# Side-chain swaps in a minibinder for a Stappia DUF4376 protein

The target is a DUF4376 domain-containing protein from Stappia, and the sequence used may represent only one domain of it. The site considered here is a helical surface with both hydrophobic and charged side chains.

Target sequence: MTQQDTRYAVRPDGTSPQVFIGTGVSQGLMEVPTPPPATGASAYDFETGTWVPYEPPVDLHAHLSAIRRAHETGGVTVTIGSDTIEVATDQEGRTNLLGARVAAQEVPGFATVWSANNGRFPLDGAGIIALSDAVLAHINGAFVAQDVVAEDIDAGTLTTPAEVEAAFAAAVAGV

Starting binder, 65 residues in three helices: SKEEKEEKAFAIVLEMLAILTGDAGYEPSPEEEFELYRGLRKIQKEDPEFFKRIFKKALEAFKAR

This is the structural model for those sequences.
């Protein structure tokens, strides 16, 4: 009886190692006699009976979507008058700012003290509207940049995560 | 079909606004967000003046909520 009924399996090409307890190994997998290494990506080499280093292909579009969301929600710096305001752009920040924009449009003389990431700033209605416009532009800019880079991935001119990251940073700067 | 196209574009814009503000009741994956954006951009590229009109109507409807 092997070690506590632990079983190891891989795809036919040796990739995607999985561990099973008990009697069932998933259909389409091939059982192997040894566990994968504890660290590092590995594939089983059936010719040698050993595990070899393996780096799975990176989904470049998924990576791009993740870095776009990180940028989109990472805040934006907005200058209003002499104030440099670091505005939160996560869902809570957007919700609070949209609420303030509605008030600025409905209430003559509206003013508030805006709590930003770098301090508190007195703003009138025009300032709040300008702030919300900048946040919307920041969000749209992130998506526009992603669209530009996604086309380059599809064209095959970007093939690594590092190239995608650099292209996204450049596209954002050009927005 | 023009009215159907307008209704669908309006709904997509309202959904994007709800997602961006956390008002949608769910959180899409980054990939799902991008696919929604690509739908909006396709509409914008095909008929920019139509998109401007729909976006303005949707934003005003969203603010009235």

All structures and outcomes below are computed, and none has been confirmed by experiment. Every swap is in the binder, and each mutant is made from and compared with the working design, meaning the best so far. Initially this is the starting binder, which the prediction cannot place reliably on the target.

## Binder helix 2 and its flanks

The predicted verdict on Gly22→Asn, Ser29→Ala, Phe34→Thr and Tyr37→Val is reduced binding. Helix 2 gives up two aromatic rings for small branched side chains, leaving less surface to bury. Neither version docks convincingly, so no particular contact explains the decline.

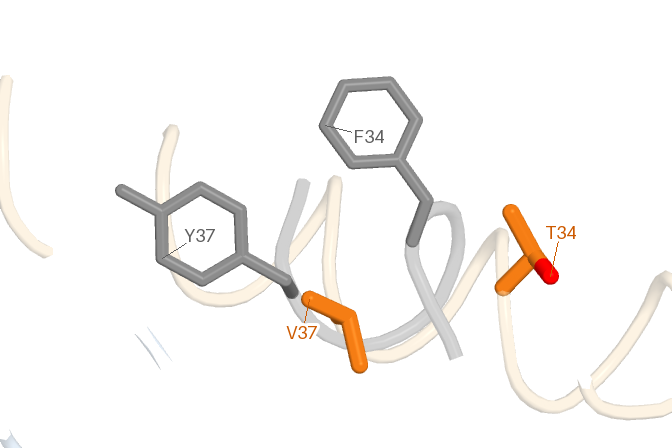
Phe34→Thr and Tyr37→Val, with the old binder overlaid on the new pose and no target residue close enough to draw; in all close-ups, old side chains are gray, new ones orange and target residues blue. Here and below, any dashes link polar atoms that lie close in one sampled model; the discussion ignores those that don't recur across predictions.

A mutant carrying Thr21→His, Glu33→Trp and Phe34→Val is predicted to bind more weakly than the working design. Helix 2 gains a ring at position 33 and loses one at 34, and the binder's placement stays uncertain.

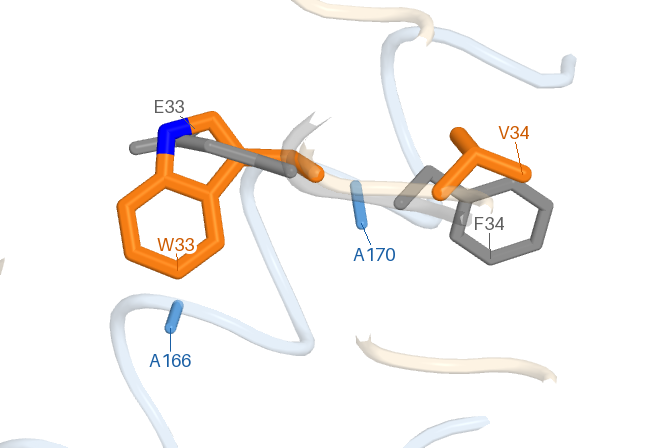
Phe34→Val and Glu33→Trp near target Ala166 and Ala170, with the old binder overlaid on the new pose.

According to the prediction, the Glu27→Lys, Arg38→Thr and Lys45→Phe mutant binds worse than the working design. It reverses a charge in the loop preceding helix 2 and removes two positive charges from that helix, without yielding a dependable pose.

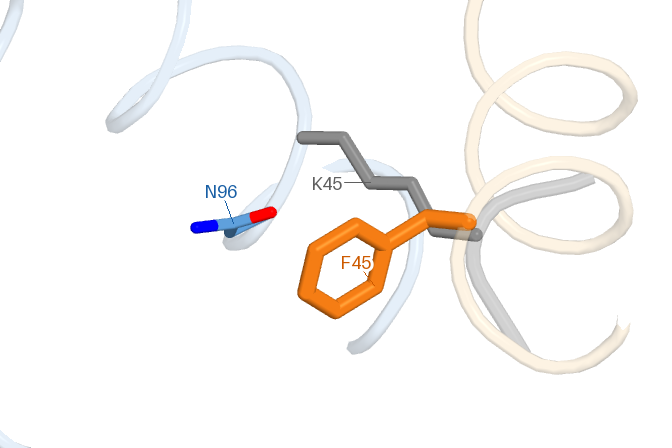
Lys45→Phe near target Asn96, with the old binder overlaid on the new pose.

With Leu20→Gln, Thr21→His, Arg38→Asn and Lys63→Gln, predicted binding goes down. Helix 1 loses a hydrophobic side chain, and helices 2 and 3 each lose a positive charge. The complex is too uncertain to show which matters.

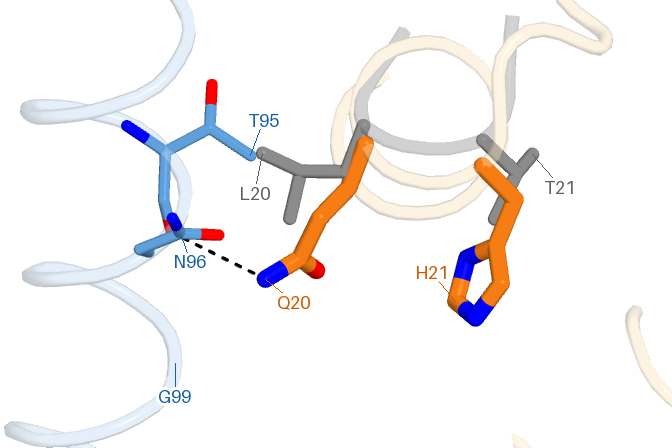
Leu20→Gln and Thr21→His near target Thr95, Asn96 and Gly99, with the old binder overlaid on the new pose.

For Leu20→His, Phe34→Glu and Lys45→Tyr, the computed verdict is reduced binding. Two hydrophobic side chains become polar, which might cost either burial or fold stability, but there is no trustworthy interface to inspect.

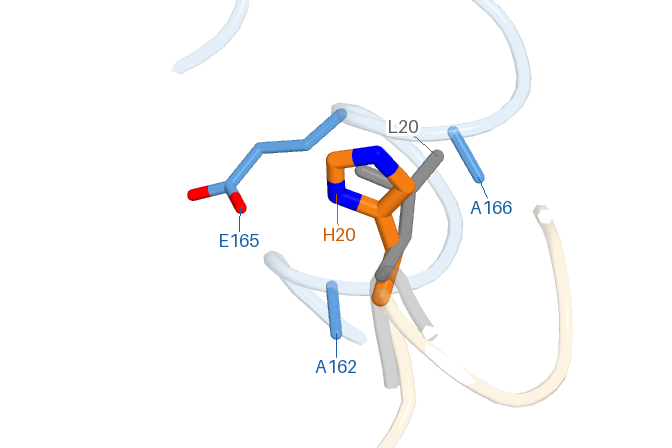
Leu20→His near target Ala162, Glu165 and Ala166, with the old binder overlaid on the new pose.

## Along the length of helix 2

The mutant with Pro28→Arg, Tyr37→Ile, Arg41→Lys and Lys63→Glu is expected to bind more weakly than the working design. The loop loses a rigid proline, helix 2 loses a ring and a charge in helix 3 is reversed. Docking remains unresolved.

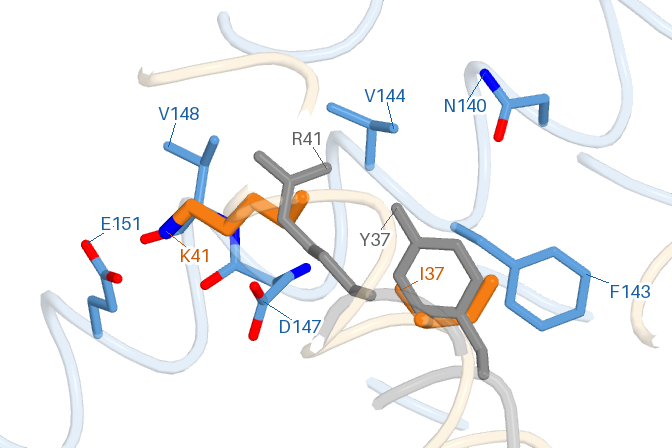
Tyr37→Ile and Arg41→Lys with target Asn140, Phe143, Val144, Asp147, Val148 and Glu151.

In the prediction, the Thr21→Gln, Pro30→Val, Arg38→Glu and Arg41→Asn mutant binds worse. Helix 2 becomes more acidic and starts with valine, generally a poor helix initiator. Without a reliable pose, the cause stays open.

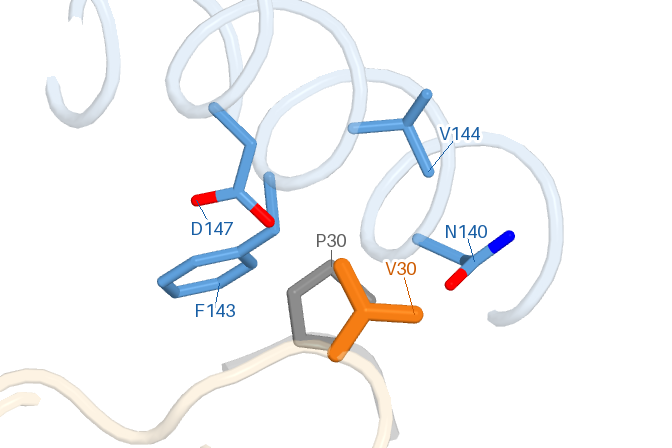
Pro30→Val near target Asn140, Phe143, Val144 and Asp147, with the old binder overlaid on the new pose.

When Glu33→Asp, Phe34→Met, Arg38→Pro and Arg41→Gln are made together, modelled binding falls. Proline in the middle of helix 2 cannot donate a backbone hydrogen bond and may distort it, although the uncertain complex cannot confirm this.

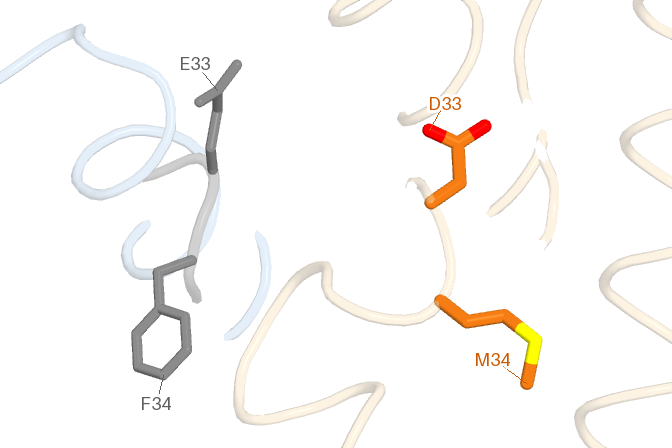
Glu33→Asp and Phe34→Met, with the old binder overlaid on the new pose and no target residue close enough to draw.

The predicted verdict on Thr21→Ala, Glu31→Leu, Arg38→Met and Phe62→Tyr is reduced binding. Helix 2 trades two charged side chains for hydrophobic ones, yet the added nonpolar surface does not settle the binder at any site.

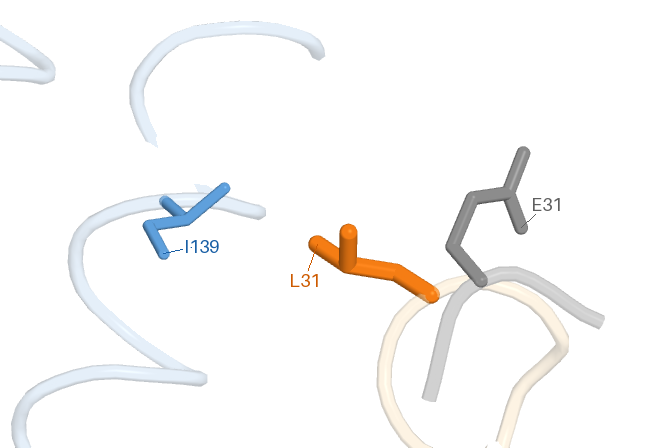
Glu31→Leu near target Ile139, with the old binder overlaid on the new pose.

Combining Gly22→Leu, Glu33→Asn, Phe34→Val and Phe62→Leu gives a binder predicted to be weaker than the working design. Helices 2 and 3 each lose a flat aromatic ring, and no credible binding mode emerges.

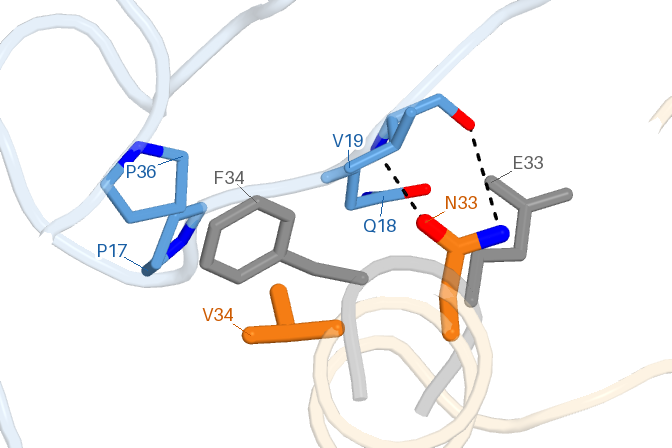
Phe34→Val and Glu33→Asn near target Pro17, Gln18, Val19 and Pro36, with the old binder overlaid on the new pose.

## Binder positions 34 and 37 and their neighbours

According to the prediction, the Leu20→Thr, Pro28→Met, Phe34→Asp and Phe62→Met mutant binds worse. The same two rings are removed, with a short acid now at position 34. The pose is again too doubtful to explain the result.

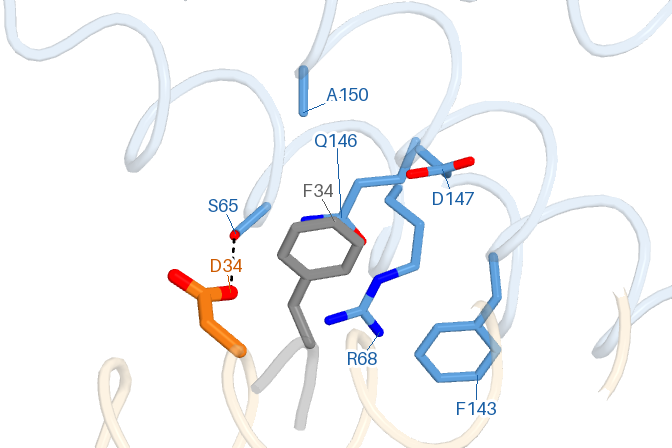
Phe34→Asp with target Ser65, Arg68, Phe143, Gln146, Asp147 and Ala150.

With Glu27→His, Tyr37→Val, Arg38→Lys and Lys45→Ile, computed binding goes down. Valine and isoleucine both branch close to the backbone and favor helices less than lysine does, but no dependable contacts are available to interpret. The starting binder remains the working design.

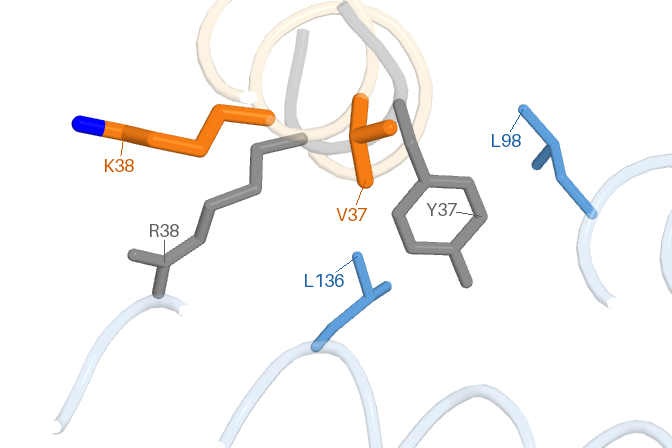
Tyr37→Val and Arg38→Lys near target Leu98 and Leu136, with the old binder overlaid on the new pose.

The predicted verdict on Lys8→Leu, Pro30→Asp and Phe34→Tyr is greatly improved binding. A previously undefined complex now takes on a definite arrangement. Leu8 in helix 1 rests against target Asp133 and Leu136. Asp30, at the start of helix 2, sits against target Ser65, Ala66 and Arg69 and makes a backbone hydrogen bond with target Arg68. Tyr34 lies along target Gln146 and Asp147 and hydrogen-bonds to the latter.

An acid plausibly suits the arginine-rich patch, while tyrosine keeps the ring of phenylalanine and adds a hydroxyl for a polar partner. No swap is tested alone, so the credit is shared. All three are carried forward in the new working design.

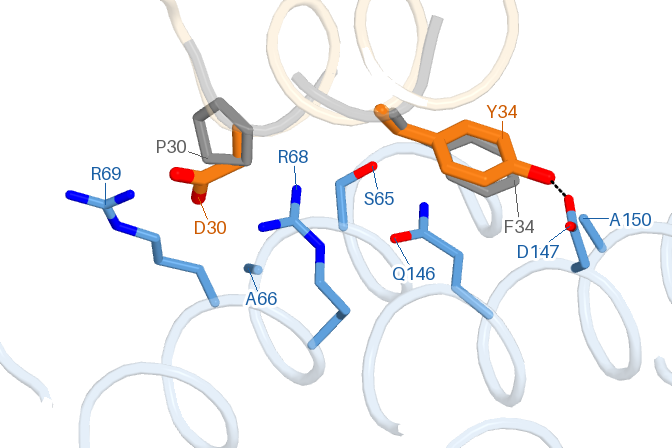
Phe34→Tyr and Pro30→Asp with target Ser65, Ala66, Arg68, Arg69, Gln146, Asp147 and Ala150.

A mutant with Glu7→Lys, Leu8→Asn, Glu33→Arg and Tyr37→Arg is predicted to bind far more weakly than the working design. The defined pose is lost. Before the swaps, Glu7 hydrogen-bonds to target Asn140, Leu8 touches target Asp133 and Leu136, and Glu33 forms salt bridges with target Arg68 and Arg69. Tyr37 covers target Phe143 and hydrogen-bonds to target Asp147.

Arginine at position 33 would face target arginines, so repulsion is a likely contributor. The loss of the Tyr37 ring and the changes in helix 1 could matter as much. The mutant is set aside.

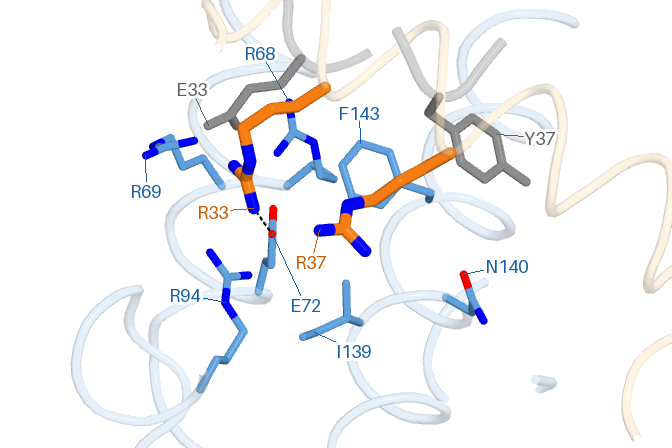
Glu33→Arg and Tyr37→Arg with target Arg68, Arg69, Glu72, Arg94, Ile139, Asn140 and Phe143.

## Contacts across the three helices

According to the prediction, the Met16→Leu, Gly22→Tyr, Asp23→Glu and Glu33→Ser mutant binds better than the working design. In helix 1, Leu16 keeps the contact that methionine makes with target Leu98. Positions 22 and 23 previously have no consistent partner, whereas Tyr22 now leans on target Gln91 and Glu23 grazes target Thr95.

Glu33, despite its salt bridges, lies close to the like charge of target Glu72. Ser33 gives up those bridges and that repulsion, hydrogen-bonds to target Arg69 and stays against target Phe143. A small neutral side chain may suit this patch of mixed charge.

Elsewhere, binder Phe10 gains contact with target Asn140, and binder Ile19 with target Leu98. Binder Glu15 is no longer near target Glu72 or Ile139, and Leu8 leaves target Leu136. The gain may therefore reflect both a reseated helix 1 and less repulsion between acids. All four swaps join the working design.

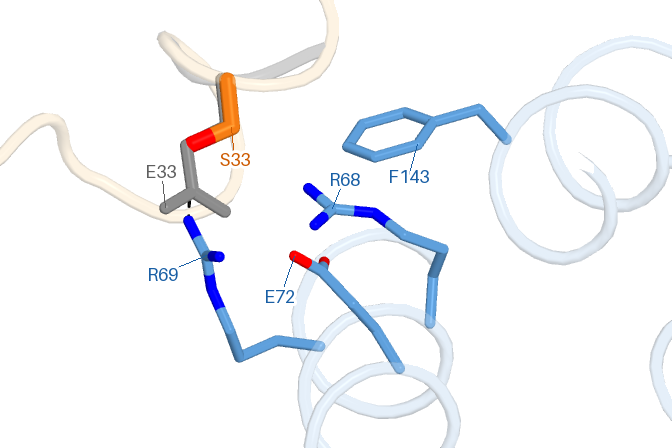
Glu33→Ser with target Arg68, Arg69, Glu72 and Phe143.

With Tyr22→Asn, Tyr34→His and Phe62→Ala, predicted binding goes down. Asn22 still touches target Gln91. His34 hydrogen-bonds to target Gln146 and Asp147, but no longer lies against Asp147 as tyrosine does, and binder Tyr37 also loses its packing there. In helix 3, Phe62 spans target Leu98, Gly99 and Val102, whereas alanine only skims Val102.

New contacts from binder Arg41 to target Asn140 and from binder Lys63 to target Glu106 do not compensate. The loss of buried aromatic surface is a reasonable explanation, and the working design is retained.

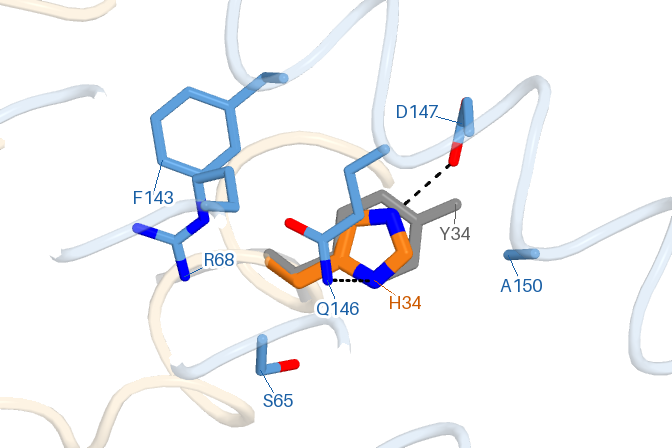
Tyr34→His with target Ser65, Arg68, Phe143, Gln146, Asp147 and Ala150.

The computed verdict on Glu7→Gln, Leu16→Arg, Tyr37→Trp and Arg38→Lys is sharply reduced binding. Gln7 does not keep the hydrogen bond to target Asn140. Arg16 abandons target Leu98, a nonpolar partner poorly matched to a charge. Lys38 only brushes target Asp147, with which arginine forms a salt bridge. Trp37 preserves the packing against target Phe143, Val144 and Asp147 and adds a hydrogen bond to target Asn140, so its own contacts do not explain the drop.

Binder Glu15 and Tyr34 pick up contacts, but Ala11, Phe62 and Lys63 lose theirs with target Asn140, Gly99 and Val102, respectively. This suggests a shift across the whole interface. None of the swaps is kept.

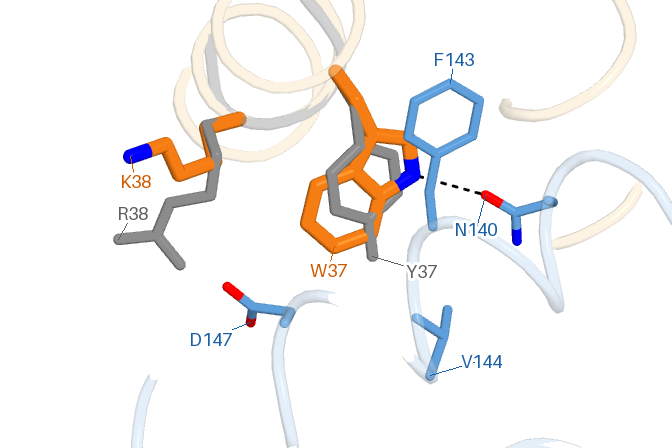
Tyr37→Trp and Arg38→Lys with target Asn140, Phe143, Val144 and Asp147.

The mutant carrying Glu15→Asn, Ile19→Gln, Tyr34→Thr and Lys63→Ile is expected to bind much more weakly than the working design. Asn15 still touches target Leu136 but lacks the salt bridge to target Arg94. Gln19 hydrogen-bonds to target Gln91 and Thr95 while losing isoleucine's contact with target Leu98. Thr34 hydrogen-bonds to target Arg68 and Gln146, without tyrosine's packing or its bond to target Asp147. Ile63 loses the salt bridge to target Glu106 and scarcely reaches target Val102.

Binder Phe10 and Ala11 also leave target Asn140, and Tyr37 no longer rests on target Asp147. The new hydrogen bonds, including one from binder Arg41 to target Asn140, apparently cannot replace the lost packing and charge pairs. This mutant is also set aside.

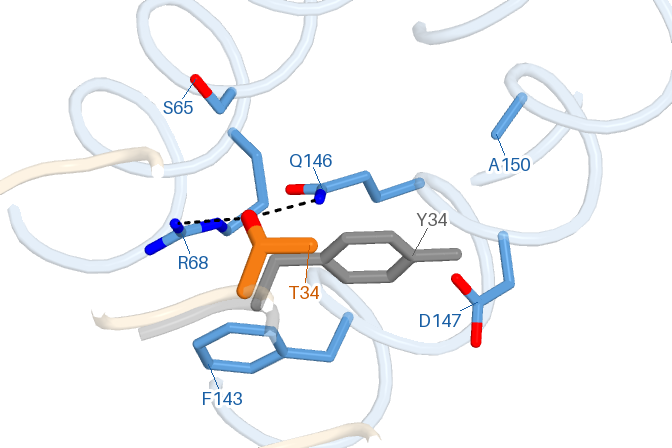
Tyr34→Thr with target Ser65, Arg68, Phe143, Gln146, Asp147 and Ala150.

## The complete interface

The best design carries Lys8→Leu, Met16→Leu, Gly22→Tyr, Asp23→Glu, Pro30→Asp, Glu33→Ser and Phe34→Tyr. It is predicted to bind far better than the starting binder, with a confidently modelled interface.

Final sequence: SKEEKEELAFAIVLELLAILTYEAGYEPSDEESYELYRGLRKIQKEDPEFFKRIFKKALEAFKAR

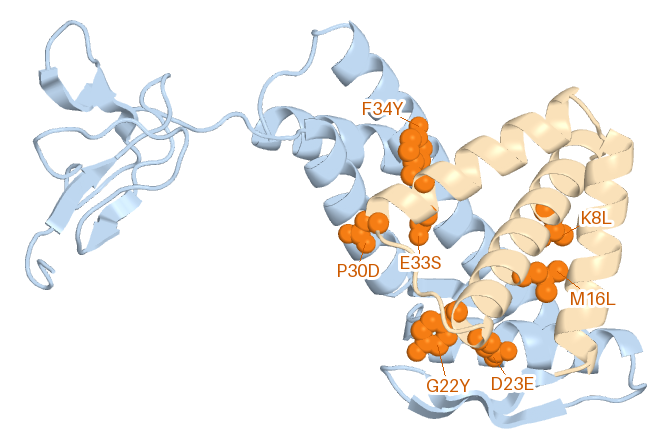
The final complex, with the target pale blue, the binder pale orange and side chains that differ from the start shown as orange spheres.

Because the swaps come in groups, preferences at single positions are inferences. On helix 2, the predictions favor tyrosine at 34 against target Gln146 and Asp147, and an aromatic ring at 37 over target Phe143 and Val144. They also favor Asp30 and a small polar residue at 33 beside target Arg69, and Arg38 paired with target Asp147.

On helices 1 and 3, they favor hydrophobic side chains at 16, 19 and 62 around target Leu98, with Tyr22 extending the contact to target Gln91. Binder Glu15 and Lys63 supply opposite charges for target Arg94 and Glu106, while binder Glu7, Phe10 and Ala11 meet target Asn140.

The predictions argue against a positive charge facing target Arg68 and Arg69, acids crowding target Glu72, and polar or charged replacements beside target Leu98. They also disfavor shrinking the rings at binder positions 34, 37 and 62, even when new hydrogen bonds form in exchange.